Interviewer: How does a small protein grip a surface where charged side chains surround a few exposed hydrophobic ones?

Designer: That is the problem on the strands and loops of large ribosomal subunit protein uL24 from Chlamydiia, the target of this 93-residue minibinder. Every structure and effect we discuss is computed, and none is measured.

Interviewer: The target sequence is: MDNKPSGSKKIRQGDTVVAIAGNSRGQIGTVQSCKGDRVIVQGLNVRKKHVKRSQEAPKGRIVEIERPIHISNLKVCVEGETTAKLKVRTNEQGHRQFVYHKDDQEVVYRSVKKPK

The binder starts as: QTIRIPTRDYYFLYQYYRRADRRLRERGEVSYESLRRAVKEFYLRHLYRKYGISAREFDMIFDDIYEFFLDMDAGGYEEDEEDEEEYERFVRQ

Predicted complex (target, then binder):
Amino acid sequence: MDNKPSGSKKIRQGDTVVAIAGNSRGQIGTVQSCKGDRVIVQGLNVRKKHVKRSQEAPKGRIVEIERPIHISNLKVCVEGETTAKLKVRTNEQGHRQFVYHKDDQEVVYRSVKKPK
Amino acid sequence: QTIRIPTRDYYFLYQYYRRADRRLRERGEVSYESLRRAVKEFYLRHLYRKYGISAREFDMIFDDIYEFFLDMDAGGYEEDEEDEEEYERFVRQ
Repeated sequence: MDNKPSGSKKIRQGDTVVAIAGNSRGQIGTVQSCKGDRVIVQGLNVRKKHVKRSQEAPKGRIVEIERPIHISNLKVCVEGETTAKLKVRTNEQGHRQFVYHKDDQEVVYRSVKKPK
Repeated sequence: QTIRIPTRDYYFLYQYYRRADRRLRERGEVSYESLRRAVKEFYLRHLYRKYGISAREFDMIFDDIYEFFLDMDAGGYEEDEEDEEEYERFVRQ
């Protein structure tokens, strides 16, 4: 199965997401990038590596690495920290939009196409 | 002192890793150690001025960098023309 449908993914750079599984479960952050099935989310899945003291760093250093998170372990936050199931609808101008249900109404989350 | 390498620069390291992996496999020389040396040389050439992580320090963090590469491999990343152009601009600097 092709894992790279262009333009149709529910998670993209700039979205706010929550981790729903794994070491970062329950944490929320902003998507920095999506490559394949892997998403890097600001502040999530951060590994800290302590580097021993040396001439270059007499007190040692900490190097931080944000590790990728599988896209299936993330869910979009549509309003603050609230998640919802996204559906695609075509508006009156022919543009596709992601929508979610709130209080018996459909609310637009954002367009399907990335703005330029 | 805390040093954070931005996602974009990790992607450049990954793109180089893929090229090095192919090259070393063609020669029958691929190993964890040969990949580490190749990626370290690339880091020192292109990123050292920005982050100041020494060759020895790089060796100490490479296992975490390599795990990042394995995660990206498992994710099915395929380099497109835009990714390749961005990488080539980066290495030409």

What does Arg4Tyr/Phe68Ile do to that working design?

Designer: Predicted binding is weaker. Binder Arg4, on the N-terminal strand, forms a salt bridge with target Glu66, while Phe68, in the binder's third helix, rests against target Pro68. The variant loses a charge and that ring and has no reliable modelled placement. Either change could be responsible.

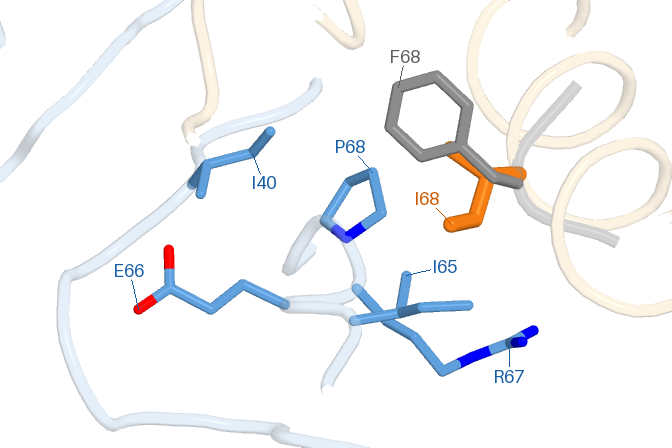
Phe68Ile near target Ile40, Ile65 and Pro68, with the old side chain gray, the new one orange and target residues blue. Only one of the repeated predictions is pictured each time, with dashes for its possible hydrogen bonds; a bond that most other predictions lack is treated as absent in the text.

Interviewer: And Ala74Gln/Gly75Lys, in the third helix?

Designer: The pair underperforms in silico. Binder Ala74 only grazes target Arg38, but Gly75 makes a backbone hydrogen bond with target Asp37. Larger side chains may obstruct that close approach, though their arrangement is uncertain.

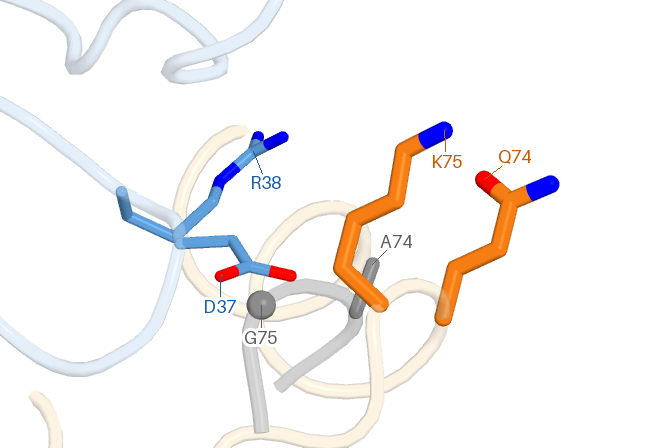
Ala74Gln/Gly75Lys beside target Asp37 and Arg38.

Interviewer: What about Thr2Trp, on the strand?

Designer: By the model, it is less likely to bind. Threonine, whose branched side chain suits strands, lies against target Ile62 and Glu64. A bulky indole may fit poorly there, but no dependable complex emerges to show it.

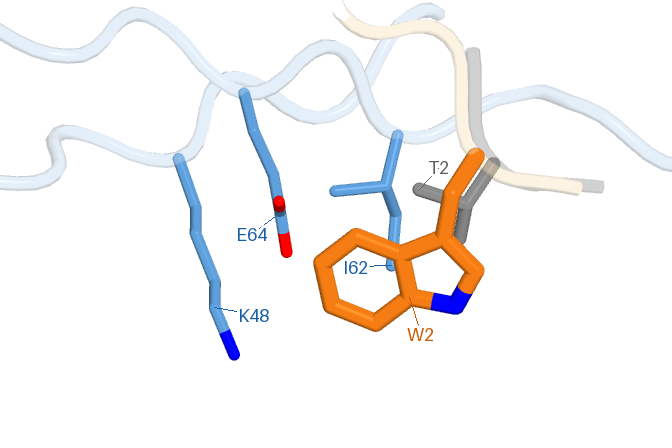
Thr2Trp with target Lys48, Ile62 and Glu64.

Interviewer: How does Phe68Ala/Asp71Glu fare?

Designer: It underperforms in silico. Binder Asp71, also in the third helix, pairs with target Arg67, touches Pro68 and has a backbone hydrogen bond with Arg38. Glutamate keeps the charge, whereas alanine removes the ring at binder position 68. Lost packing is a plausible cause, but the placement is unresolved and this step cannot separate the mutations.

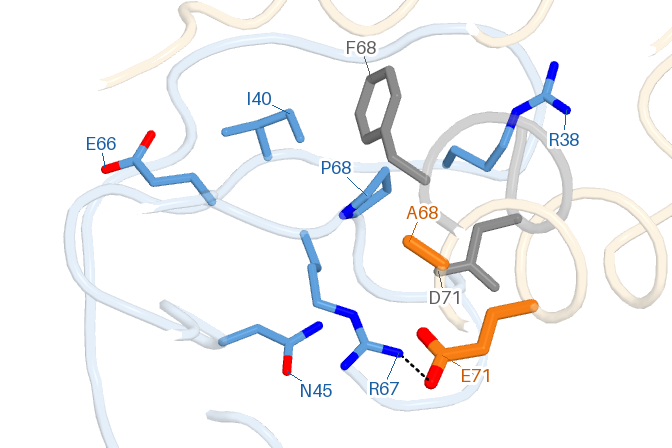
Phe68Ala/Asp71Glu among target Arg38, Ile40, Arg67 and Pro68.

Interviewer: What happens with Gly75Asp alone?

Designer: Predicted binding weakens, with no trustworthy geometry for the complex. An acid might repel target Asp37, or simply having a side chain might disturb glycine's backbone bond to that residue.

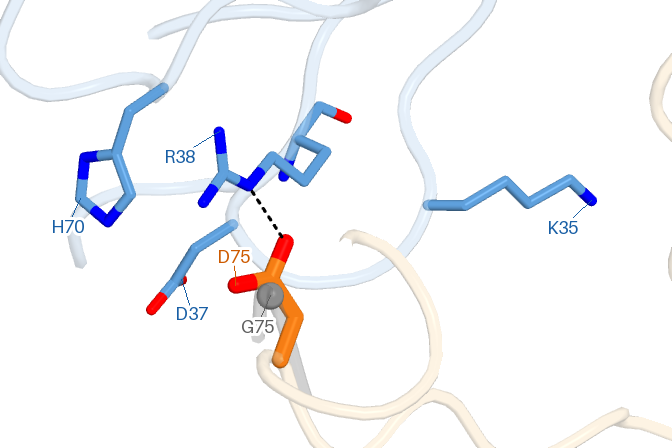
Gly75Asp near target Lys35, Asp37 and Arg38.

Interviewer: And Phe68Tyr/Ala74Asp?

Designer: The model finds this variant less likely to bind and cannot place it firmly. Tyrosine adds a hydroxyl to the ring that meets target Pro68, which could be costly if buried. The new acid near target Arg38 might matter too, since aspartate favors helices less than alanine does.

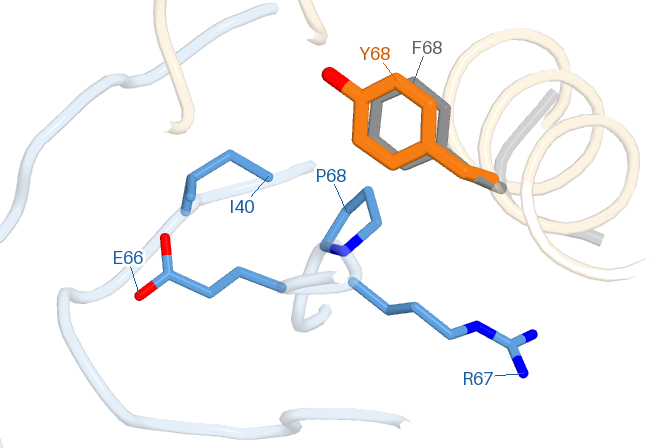
Phe68Tyr with target Ile40, Arg67 and Pro68.

Interviewer: What comes of Arg4His/Gly75Asn?

Designer: Weaker predicted binding. Histidine is shorter than arginine and mostly neutral, so it is a poor salt-bridge partner for target Glu66. Asparagine adds bulk where the binder's backbone meets target Asp37. Both explanations are inferences, because the variant's contacts are unclear.

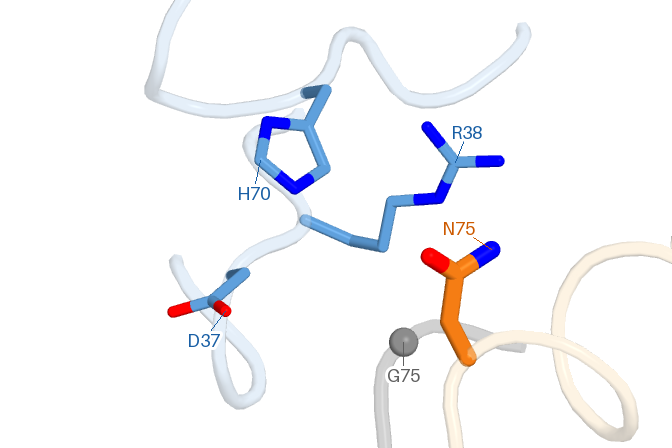
Gly75Asn beside target Asp37, Arg38 and His70.

Interviewer: How about Ile61Leu/Phe68Met?

Designer: This step underperforms in silico, so the start remains the working design. Binder Ile61, in the third helix, nestles against target Lys49 and Val63, and Phe68 against target Pro68. Both replacements are hydrophobic, yet no convincing complex forms, suggesting that shape matters at one or both positions.

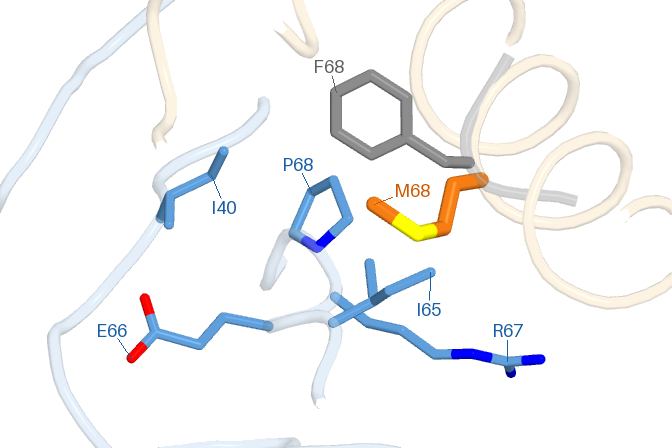
Phe68Met near target Ile40, Ile65 and Pro68.

Interviewer: What does Tyr11Met do, in the first helix?

Designer: Predicted binding is much stronger, and this becomes the working design. The tyrosine hydrogen-bonds to target Ser33 and leans on Ser33, Lys35 and Ile40, while methionine hardly reaches them. Elsewhere, binder Thr7 gains contact with target Gln32, binder Asp64 meets target Lys49, and binder Asp71 adds a salt bridge to target Arg38. The local contacts do not explain the gain. Perhaps a slimmer, flexible side chain lets the rest of the interface settle.

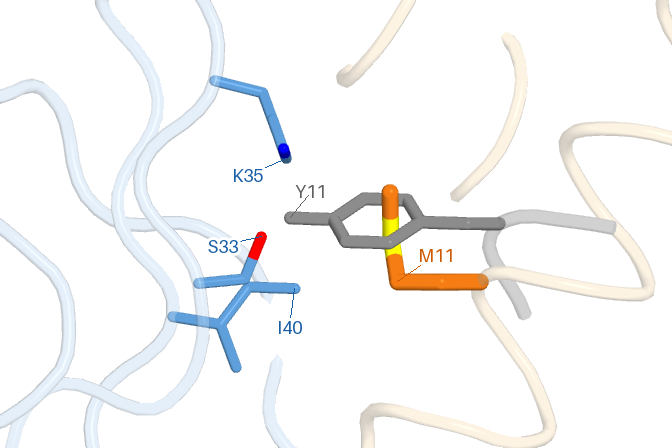
Tyr11Met with target Ser33, Lys35 and Ile40.

Interviewer: With Met11 in place, what about Ile5Tyr?

Designer: It is far less likely to bind, by the model. In the working design, Ile5 on the binder's strand shares a backbone hydrogen bond with target Glu64. Tyrosine merely brushes that residue, and the recently gained contacts with target Lys49 and Arg38 disappear. The large ring may disrupt strand pairing and shift the whole binder.

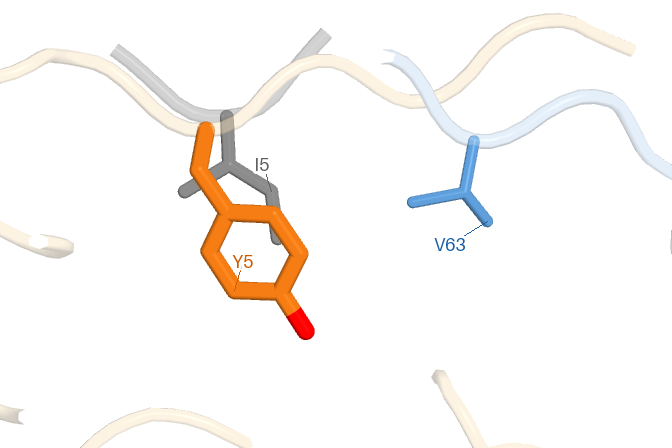
Ile5Tyr beside target Val63.

Interviewer: And Glu57Gln, in the third helix?

Designer: Predicted binding is much weaker. Binder Glu57 lies against target Val51 and Arg61 and forms a salt bridge with that arginine, despite the nearby negative charge of target Glu56. Glutamine has nearly the same size but is neutral. The variant cannot be placed reliably, which suggests the charge matters.

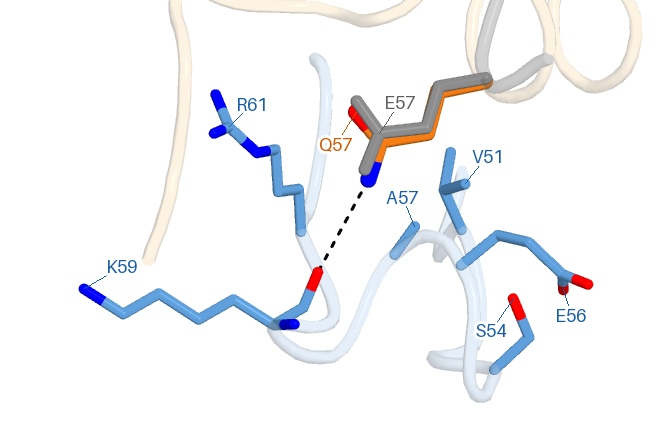
Glu57Gln among target Val51, Glu56 and Arg61.

Interviewer: What about Glu57Arg?

Designer: It underperforms by a wide margin in silico, with no settled binding geometry. Arginine could in principle pair with target Glu56, but it would face the like charge of target Arg61. Both replacements are consistent with a need for an acid here.

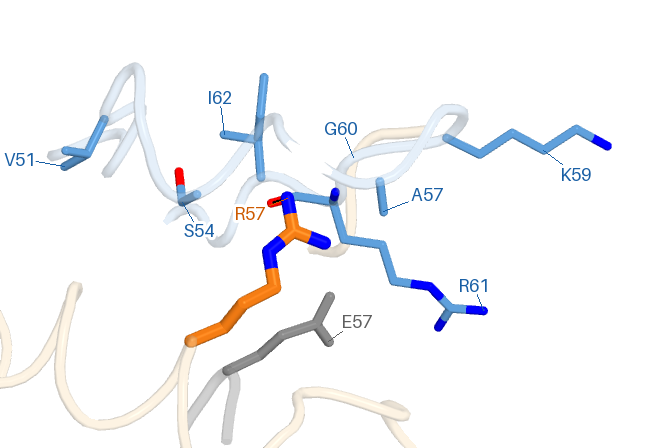
Glu57Arg near target Val51, Lys59 and Arg61.

Interviewer: How does Tyr51Arg/Met72Val do?

Designer: The model makes it far less likely to bind. Tyr51, in the binder's second helix, just skims target Arg61, so arginine there might be repelled. Met72, in the third, reaches target Lys35 and Pro68, and valine is shorter and less suited to helices. Without a credible complex, neither explanation takes priority.

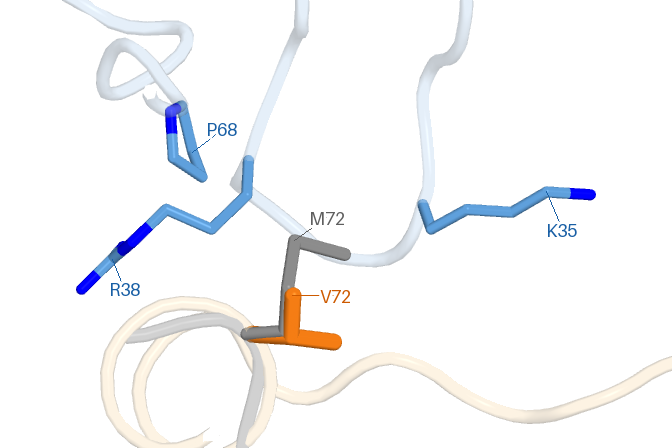
Met72Val, overlaid on the earlier design's pose, with target Lys35, Arg38 and Pro68.

Interviewer: And Tyr10Met/Asp71Glu?

Designer: The pair outperforms the working design in silico, and both mutations are carried forward. Met10, in the binder's first helix, touches target Ile65 as tyrosine does. Binder Glu71 retains the salt bridges to target Arg38 and Arg67, the backbone bond to Arg38 and the contact with Pro68. The additions lie elsewhere: binder Ile5 meets target Val63, and binder Thr7 hydrogen-bonds to target Glu66.

A subtle adjustment of fit may be responsible, though neither mutation can take the credit alone. Since glutamate is tolerated here, alanine looks the likelier problem in Phe68Ala/Asp71Glu, although the backgrounds differ.

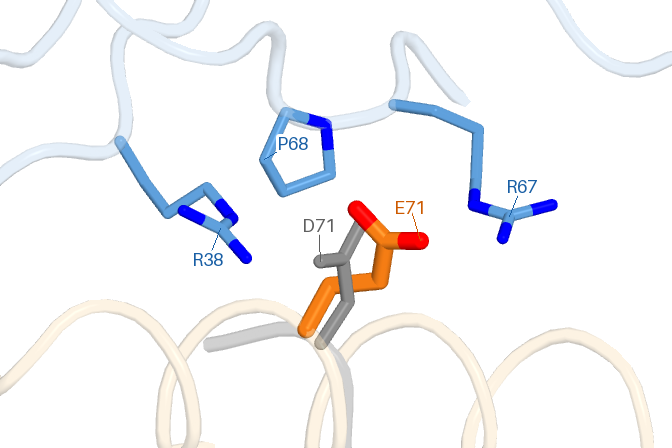
Asp71Glu with target Arg38, Arg67 and Pro68.

Interviewer: What does Ile3Trp do on the strand?

Designer: Predicted binding is weaker. Like isoleucine, tryptophan rests on target Arg61 and keeps backbone bonds to target Ile62 and Glu64. Binder Arg4 gains contact with target Glu66, but binder Ile53 loses its hold on target Val63. Accommodating the indole may cost that hydrophobic contact.

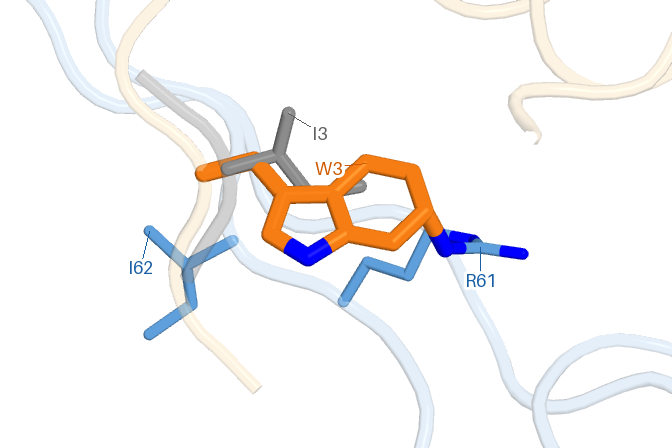
Ile3Trp beside target Arg61 and Ile62.

Interviewer: And Gly52Pro/Tyr77Phe, both in loops?

Designer: Predicted binding is essentially unchanged, and the working design stays. Proline gives up glycine's backbone hydrogen bond to target Arg61. Phenylalanine sits against target Lys35 as tyrosine does, so that contact seems not to need the hydroxyl. Binder Arg4 and Ser54 gain contacts with target Glu66 and Glu56 respectively, while binder Asp64 parts from target Lys49. The gains and losses may cancel.

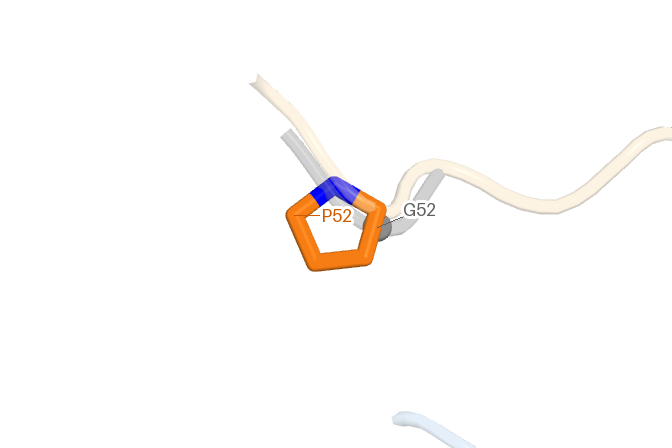
Gly52Pro, with no target residue near enough to be drawn.

Interviewer: Which design comes out best overall?

Designer: Tyr10Met/Tyr11Met/Asp71Glu, with a confidently modelled interface and much stronger predicted binding than the start.

Its sequence is: QTIRIPTRDMMFLYQYYRRADRRLRERGEVSYESLRRAVKEFYLRHLYRKYGISAREFDMIFDDIYEFFLEMDAGGYEEDEEDEEEYERFVRQ

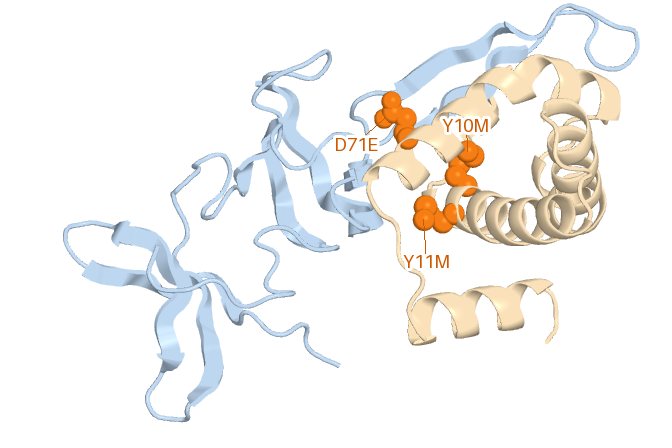
The whole final complex, with the target pale blue, the binder pale orange and the side chains of Tyr10Met/Tyr11Met/Asp71Glu as orange spheres.

Interviewer: So what does this target want from a binder?

Designer: The predictions favor a strand that pairs with the backbone of target Ile62 and Glu64, keeping branched Thr2, Ile3 and Ile5 on the binder and avoiding large aromatics there. In the binder's first helix, they prefer methionine to tyrosine at position 11, while Met10 is supported only together with Glu71.

They also favor acids facing the target's basic residues. The clearest case is binder Glu57 against target Arg61, where removing or reversing the charge is very costly. Binder Asp63, Asp64, Glu67 and Glu71 continue the pattern across target Lys49, Arg47, Arg67 and Arg38.

Among those charges, binder Ile61, Phe68 and Met72 supply hydrophobic packing, with the phenyl ring against target Ile40, Ile65 and Pro68. The predictions favor keeping them, though that evidence comes from paired mutations. At binder position 75, where the backbone meets target Asp37, they favor glycine over every side chain tried.